Scientist: How does a nanobody grip a surface where greasy and aromatic side chains lie among charged ones? The target is a bacterial Fur family transcriptional regulator.

Target: MAARKNATQPKLTDYQDRLRSAGLRSTSPRVAVLRELESATSPLSHADLVEALGEEGYDRVTIYRNLTDLTEAGLVVRADLGDHVWRFELKREEKAHQGTHPHFTCTDCGTVACLPSESVRLSSTKGAPKSVAARSVDIQLRGLCDQCG

Starting nanobody: QVQLVESGGGVVQTGDSLMLSCTVSGHISDIDAMGWFRQTPRKQREFVAAIDLGMDFAIYGNSVKGRFTVSRDNAKNMVYLRMNSLKPEDTAVYFCAVSEAPLFESSDPENVDYWGQGTQVTVSS

Here is the predicted structure of the unmutated complex.
């Protein structure tokens, strides 16, 4: 038997423990939001979460309040990726000095992609604020994705 | 500094629609909510609607739910109030409001940080 088995362990207790450690009660909608954000390949908006979690019966108000609470508790980070819509993703366990990773947003369809930090290199920062040279800025790329370009 | 410029008020007939707009200018790094209140003589300001600019999520006062819609543009510098099926009871001065408070707290006028000058809406029977 050479089959590999993945996802045999549920992450429910992990989410519950993280919620409690952050000072939040462990509720089903909070766990569901964390689960969706973990499984996502890009940051999600409130509308994305409403669509993804609608079949589980969580309403828009509940999702809105939980995103606010999770962000305040430091479990979720939010960013405006250039289109003036808050998007949310789980806080990464990366080292603090690397800042945020770059994001690409398609100007036609709105698709967002997370890029590795090394995908963008700044070859000269002469004349720029020191925050640019220290890479303590948000790097956002806007253009056409492969499906729109 | 923050400036709020309202437009779109006027005199309309019962059953008409009207759209108000509010432009915010200036630098507010922590605006979570923009919205609308209204006031008739001898009454306190009544919450009408508010929207979370970043989540595009709106809440409404009970007296306008289903008839009014608040929305924002993509630049987050304009908020609209579309008022459908207007009644004489909707006659009031409408104020644009900006709040750094979270959306559900922004329905309390004590949590409003900046007010517009107001625009009159008069609905004739």
């Amino acid at each position: 038997m050479a089959a590999r088995k993945n996802a045999t362990q549920p992450k429910l207790t992990d989410y519950q423990d993280r919620l409690r450690s952050a000072g939040l009660r462990s509720t089903s909608p909070r766990v569901a939001v964390l689960r969706e954000l973990e499984s996502a390949t890009s940051p999600l908006s409130h509308a994305d979460l409403v669509e993804a979690l609608g079949e589980e019966g969580y309403d828009r108000v509940t999702i809105y309040r939980n995103l606010t609470d999770l962000t305040e508790a430091g479990l979720v980070v939010r960013a405006d990726l250039g289109d003036h819509v808050w998007r949310f993703e789980l806080k990464r366990e990366e080292k603090a000095h690397q800042g945020t990773h770059p994001h690409f947003t398609c100007t036609d369809c709105g698709t967002v992609a997370c890029l590795p930090s090394e995908s963008v290199r700044l070859s000269s920062t002469k004349g720029a604020p020191k925050s640019v040279a220290a890479r303590s800025v948000d790097i956002q790329l806007r253009g056409l994705c492969d499906q729109c370009g | 500094q923050v400036q709020l410029v309202e437009s779109g008020g006027g005199v309309v007939q019962t059953g008409d629609s009207l759209m108000l707009s509010c432009t915010v200018s200036g630098h507010i790094s922590d605006i979570d909510a923009m919205g609308w209140f209204r006031q008739t003589p001898r009454k306190q300001r009544e919450f009408v609607a508010a929207i979370d600019l970043g989540m595009d999520f709106a809440i409404y006062g009970n007296s306008v739910k289903g008839r009014f819609t608040v929305s924002r543009d993509n630049a987050k510098n304009m908020v609209y109030l579309r008022m459908n099926s207007l009644k004489p009871e909707d006659t009031a001065v409408y104020f644009c409001a900006v709040s750094e408070a979270p959306l559900f707290e922004s329905s309390d006028p004590e949590n409003v940080d900046y007010w517009g000058q107001g625009t009159q809406v008069t609905v004739s029977s």

Colleague: Every structure and outcome here is a computed prediction, with no assay behind it. Numbering is sequential along each chain, not an antibody scheme. The target offers helical residues, including H46, R60, V61, Y64 and R65, beside strand and loop residues such as R78, H84, W86 and F88.

The binder's CDR2 lays M55 and F57 against this surface, while D52 hydrogen-bonds to target Y64 and G54 pairs backbone to backbone with target W86. Binder L103 and F104 also lean on Y64, and binder D32 forms a salt bridge with target R78.

Scientist: Does F104->Y, in CDR3, undermine what the starting design does well?

Colleague: No, it is predicted to keep pace. Either ring rests against target Y64 and R65, and the added hydroxyl finds no new partner. The start remains the incumbent, the design each swap is made on and compared with.

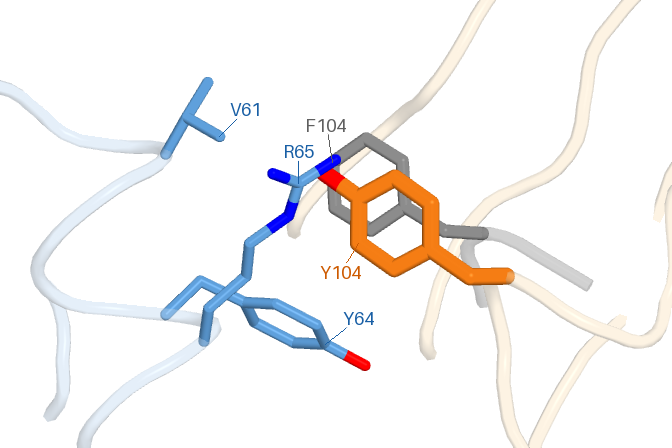
Binder F104->Y near target V61, Y64 and R65, with the old side chain gray, the new one orange and target residues blue. Throughout, dashed lines are the polar contacts of just the one model drawn; some don't hold up in repeat predictions, and the text doesn't count them.

Scientist: Would you tag M55->F, in CDR2, as better, worse or a tie?

Colleague: Better, by prediction. Methionine touches target H46, Y64, W86 and F88, and phenylalanine keeps them all while reaching L67. A broad, rigid ring probably fills this aromatic pocket more fully. The salt bridge from binder D32 to target R78 disappears, yet the F55 design becomes the incumbent.

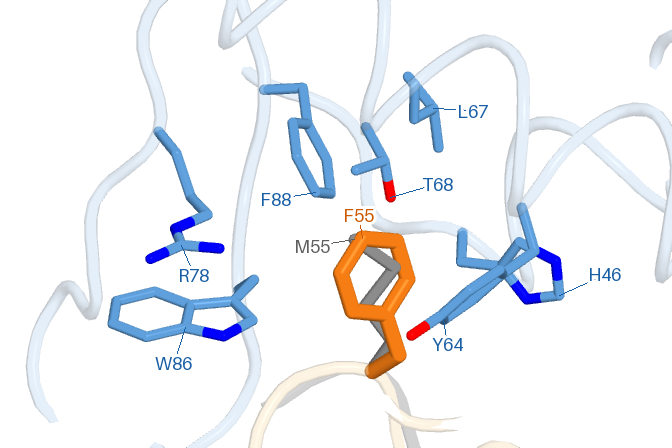
Binder M55->F with target H46, Y64, L67, T68, R78, W86 and F88.

Scientist: Weaker or stronger with P102->L, in CDR3?

Colleague: Far weaker in the prediction, so proline stays. It has no lasting target contact, but with leucine the binder cannot be placed reliably. Proline restricts the backbone and may hold the neighboring L103 and F104 in position.

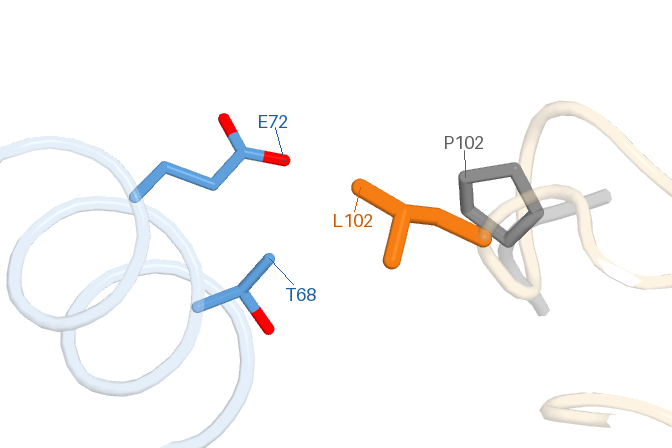
Binder P102->L near target T68 and E72.

Scientist: Is L53->V, in CDR2, harmful or helpful to the complex?

Colleague: Predicted to be very harmful. Leucine only grazes target H84, yet valine leaves no trustworthy binding arrangement. So slight a contact hardly explains that. Branching next to the backbone may distort the loop carrying binder G54 and F55. Leucine is kept.

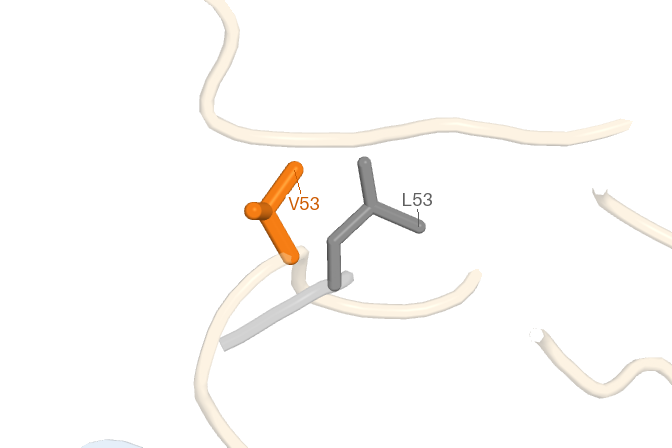
Binder L53->V, with no target residue close enough to draw.

Scientist: Which way does F57->I, also in CDR2, shift affinity?

Colleague: Sharply downward, as modelled, and it is dropped. Phenylalanine spreads across target H46, R60, V61 and Y64, whereas the isoleucine variant has no convincing placement. Being hydrophobic seems insufficient here, perhaps because a flat face is needed.

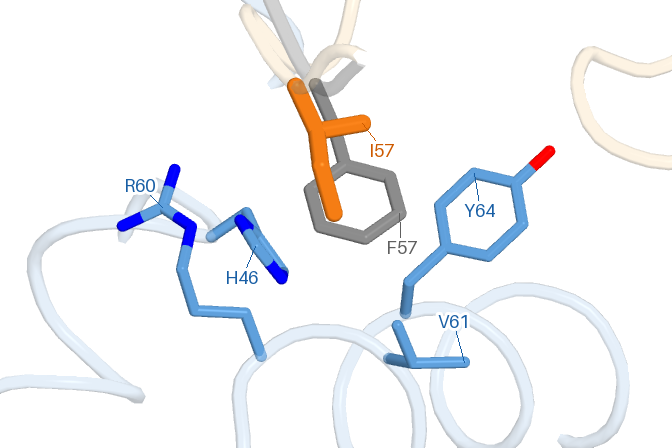
Binder F57->I with target H46, R60, V61 and Y64.

Scientist: Does L103->V, in CDR3, undercut the incumbent?

Colleague: Yes, severely, in the prediction, so leucine stays. Both residues touch target Y64, and the valine variant even adds a backbone hydrogen bond to it. However, the binder's framework residue R72 loses the hydrogen bond it makes in the incumbent to the backbone of target H84. The shorter side chain may shift how the whole binder sits.

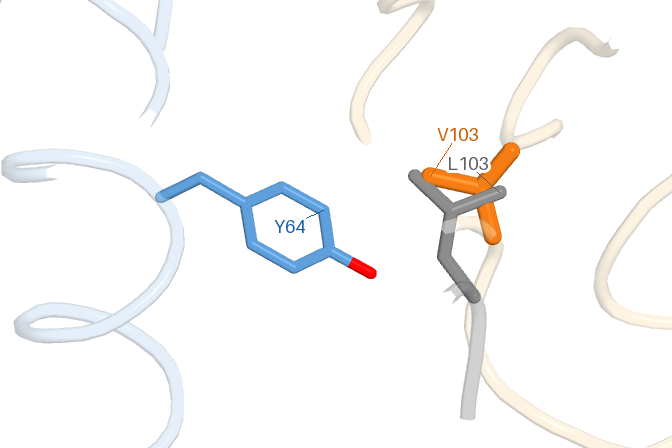
Binder L103->V beside target Y64.

Scientist: Better, worse or a tie for A33->V, in CDR1?

Colleague: Predicted better. Neither residue has a steady hold on the target, so the effect is presumably indirect, perhaps through firmer support of the binding loops. Binder R72 now also nestles against target H84, though that need not be the cause. The new incumbent carries V33 and F55.

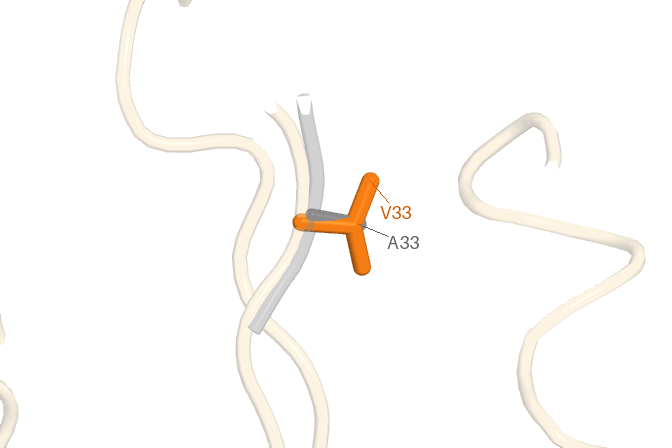
Binder A33->V, with no target residue within drawing range.

Scientist: Is the binder weaker or stronger with I28->T, in the same loop?

Colleague: Neither, as computed. Both side chains lack lasting contact with the target, so the added polarity probably has little to act on. The incumbent stands.

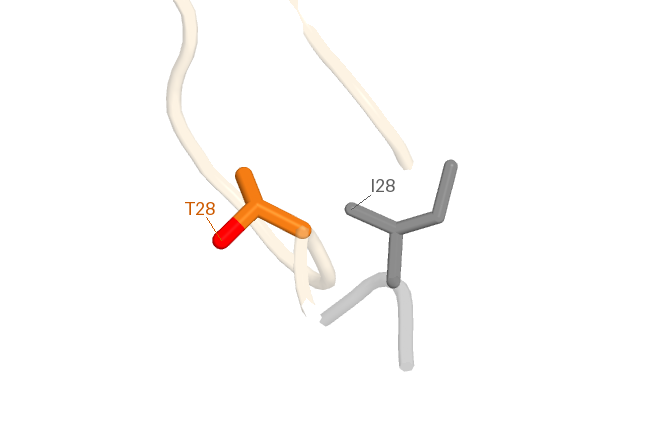
Binder I28->T, with no target residue near enough to show.

Scientist: Does E100->T, in CDR3, harm or help?

Colleague: It is predicted to be roughly neutral and is not adopted. Neither residue engages the target steadily, and the negative charge seems dispensable. Binder R72 stops nestling against target H84 at no evident cost.

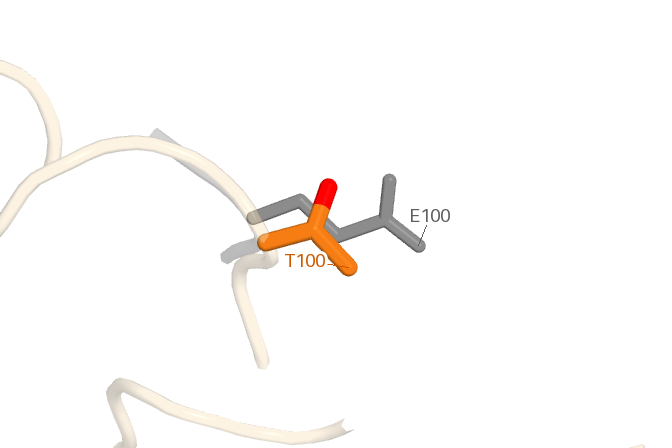
Binder E100->T, with no target residue close enough to appear.

Scientist: In which direction does G54->Q, in CDR2, move affinity?

Colleague: Steeply downward, by prediction, so glycine remains. Its backbone pairing with target W86 gives way to glutamine hydrogen-bonding to and lying against target R78. The binder resettles: its L53 makes a backbone hydrogen bond to W86, and its F55 leaves target H46 and W86 for T68 and T71. Binder R72 also loses its hydrogen bond to target H84. Glycine's small size or backbone freedom probably permits a close fit that the new contacts cannot replace.

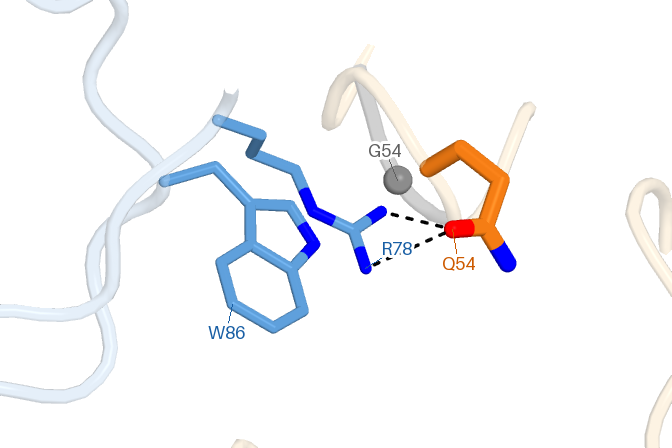
Binder G54->Q with target R78 and W86, the old binder laid onto the new pose.

Scientist: Does D108->S, in CDR3, undermine the incumbent?

Colleague: No, the prediction holds level, and the incumbent is unchanged. Neither residue has a steady target partner. Binder R72 again stops resting on target H84, apparently without consequence.

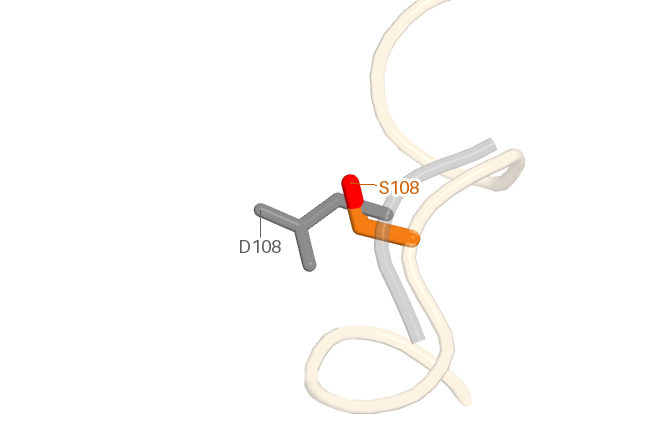
Binder D108->S, with no target residue in drawing range.

Scientist: How would you tag S29->F, in CDR1?

Colleague: A predicted tie, so serine stays. The ring finds no lasting target contact, just as serine finds none, and binder R72 eases off target H84 once more. Hydrophobic bulk seems to earn nothing without a surface to cover.

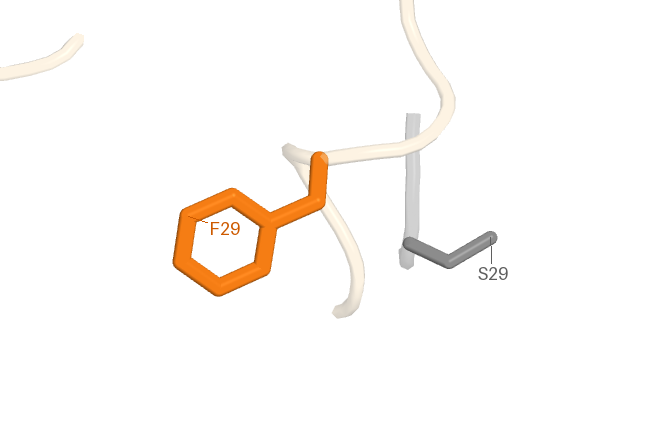
Binder S29->F, the old binder laid onto the new pose, with no target residue close enough to draw.

Scientist: Back in CDR2, weaker or stronger with F55->I?

Colleague: Predicted weaker, and phenylalanine is retained. Isoleucine still meets target H46, Y64, W86 and F88 but misses L67. The salt bridge between binder D32 and target R78 returns without making up the difference, which suggests that filling the pocket matters more.

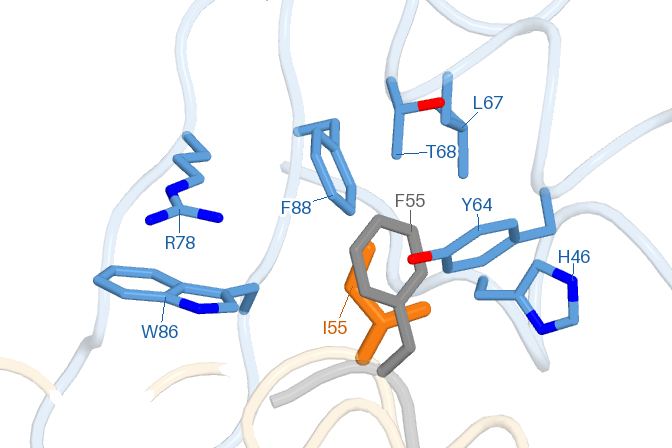
Binder F55->I with target H46, Y64, L67, T68, R78, W86 and F88.

Scientist: Is F104->S, in CDR3, harmful or helpful?

Colleague: Harmful, as modelled, so it is set aside. In the incumbent the ring covers target V61 as well as Y64 and R65, while serine touches only R65. Binder L103 gains a backbone hydrogen bond to target Y64, but that apparently cannot repay the lost nonpolar contact.

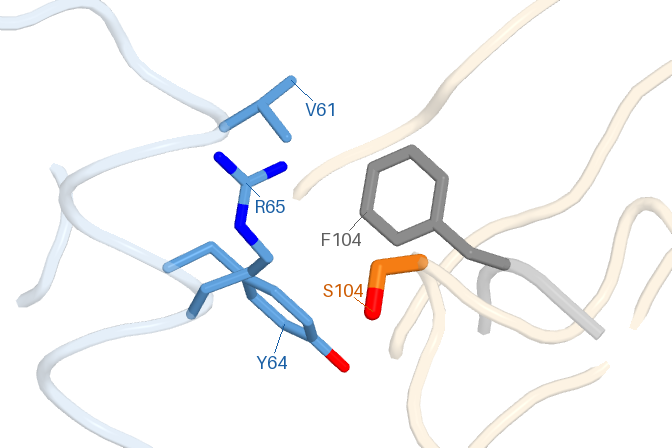
Binder F104->S near target V61, Y64 and R65.

Scientist: And which way does affinity go with F104->E?

Colleague: Downward, in the prediction. Glutamate forms a salt bridge with target R65 but gives up the ring's contact with V61 and Y64. Charged groups pay to shed water, which may limit what the bridge is worth. Since tyrosine ties in the earlier round, the ring looks like the useful feature, and F104 stays.

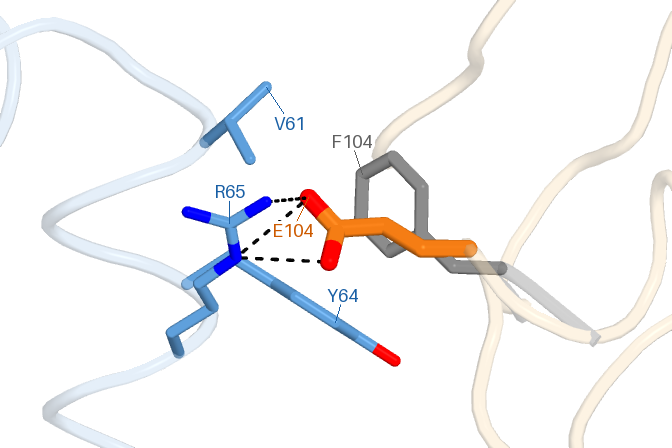
Binder F104->E near target V61, Y64 and R65.

Scientist: Does F55->V undermine the incumbent's hold?

Colleague: Yes, it is predicted to, and it is not kept. Valine reaches target H46 and Y64 but falls short of L67, W86 and F88, and binder R72 no longer rests on target H84. Like isoleucine, it probably underfills the pocket.

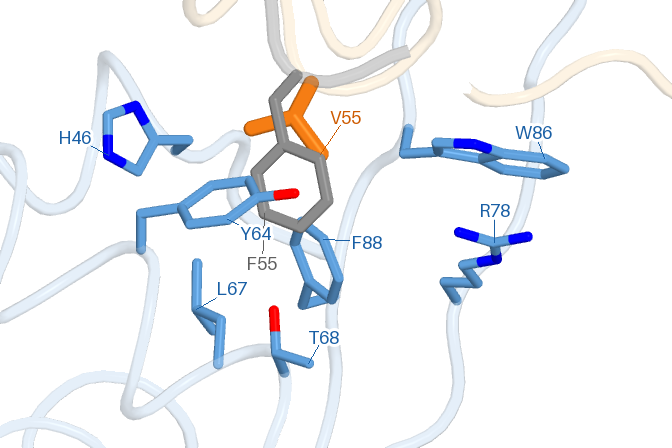
Binder F55->V with target H46, Y64, L67, T68, R78, W86 and F88.

Scientist: Better, worse or a tie for F57->Y, in CDR2?

Colleague: Predicted worse, so phenylalanine stays. Both rings touch target H46, R60, V61 and Y64, so the contacts do not explain it. The hydroxyl may be crowded or lack a hydrogen-bonding partner.

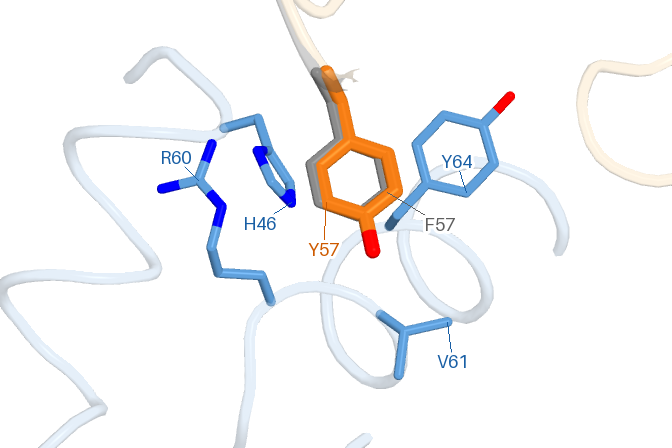
Binder F57->Y with target H46, R60, V61 and Y64.

Scientist: Which design comes out best overall?

Colleague: The one carrying A33->V/M55->F. It is predicted to be far better than the start, though confidence in its interface is only moderate.

Final nanobody: QVQLVESGGGVVQTGDSLMLSCTVSGHISDIDVMGWFRQTPRKQREFVAAIDLGFDFAIYGNSVKGRFTVSRDNAKNMVYLRMNSLKPEDTAVYFCAVSEAPLFESSDPENVDYWGQGTQVTVSS

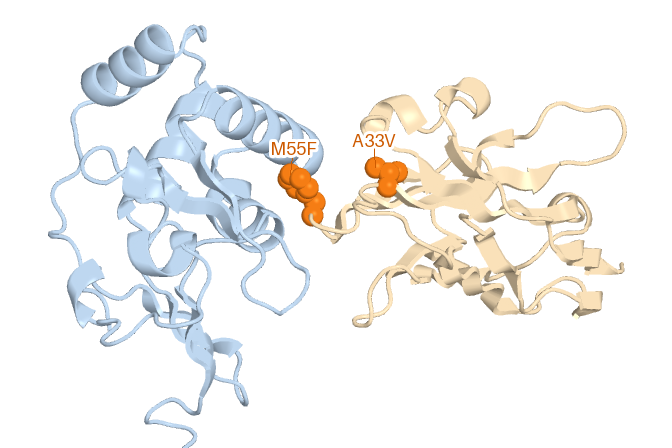
The whole final complex, with the target pale blue, the binder pale orange and the side chains that differ from the start as orange spheres.

Scientist: So what does this target want from a binder?

Colleague: The predictions favor aromatic and nonpolar cover around target Y64. That means phenylalanine at binder 55, filling the pocket toward target L67, W86 and F88, and phenylalanine at 57, across target H46, R60 and V61. In CDR3 they favor leucine at 103 and a ring at 104, either phenylalanine or tyrosine.

Hydrogen bonds accompany this core: binder D52 to target Y64, G54 to the backbone of W86, and R72 to the backbone of H84. Binder L53, P102 and V33 are favored too, probably as loop supports, while the swaps at 28, 29, 100 and 108 make little difference.

The predictions argue against bulk at binder 54, short branched side chains at 53, 55, 57 or 103, an added hydroxyl at 57, and giving up a well-seated ring for a salt bridge.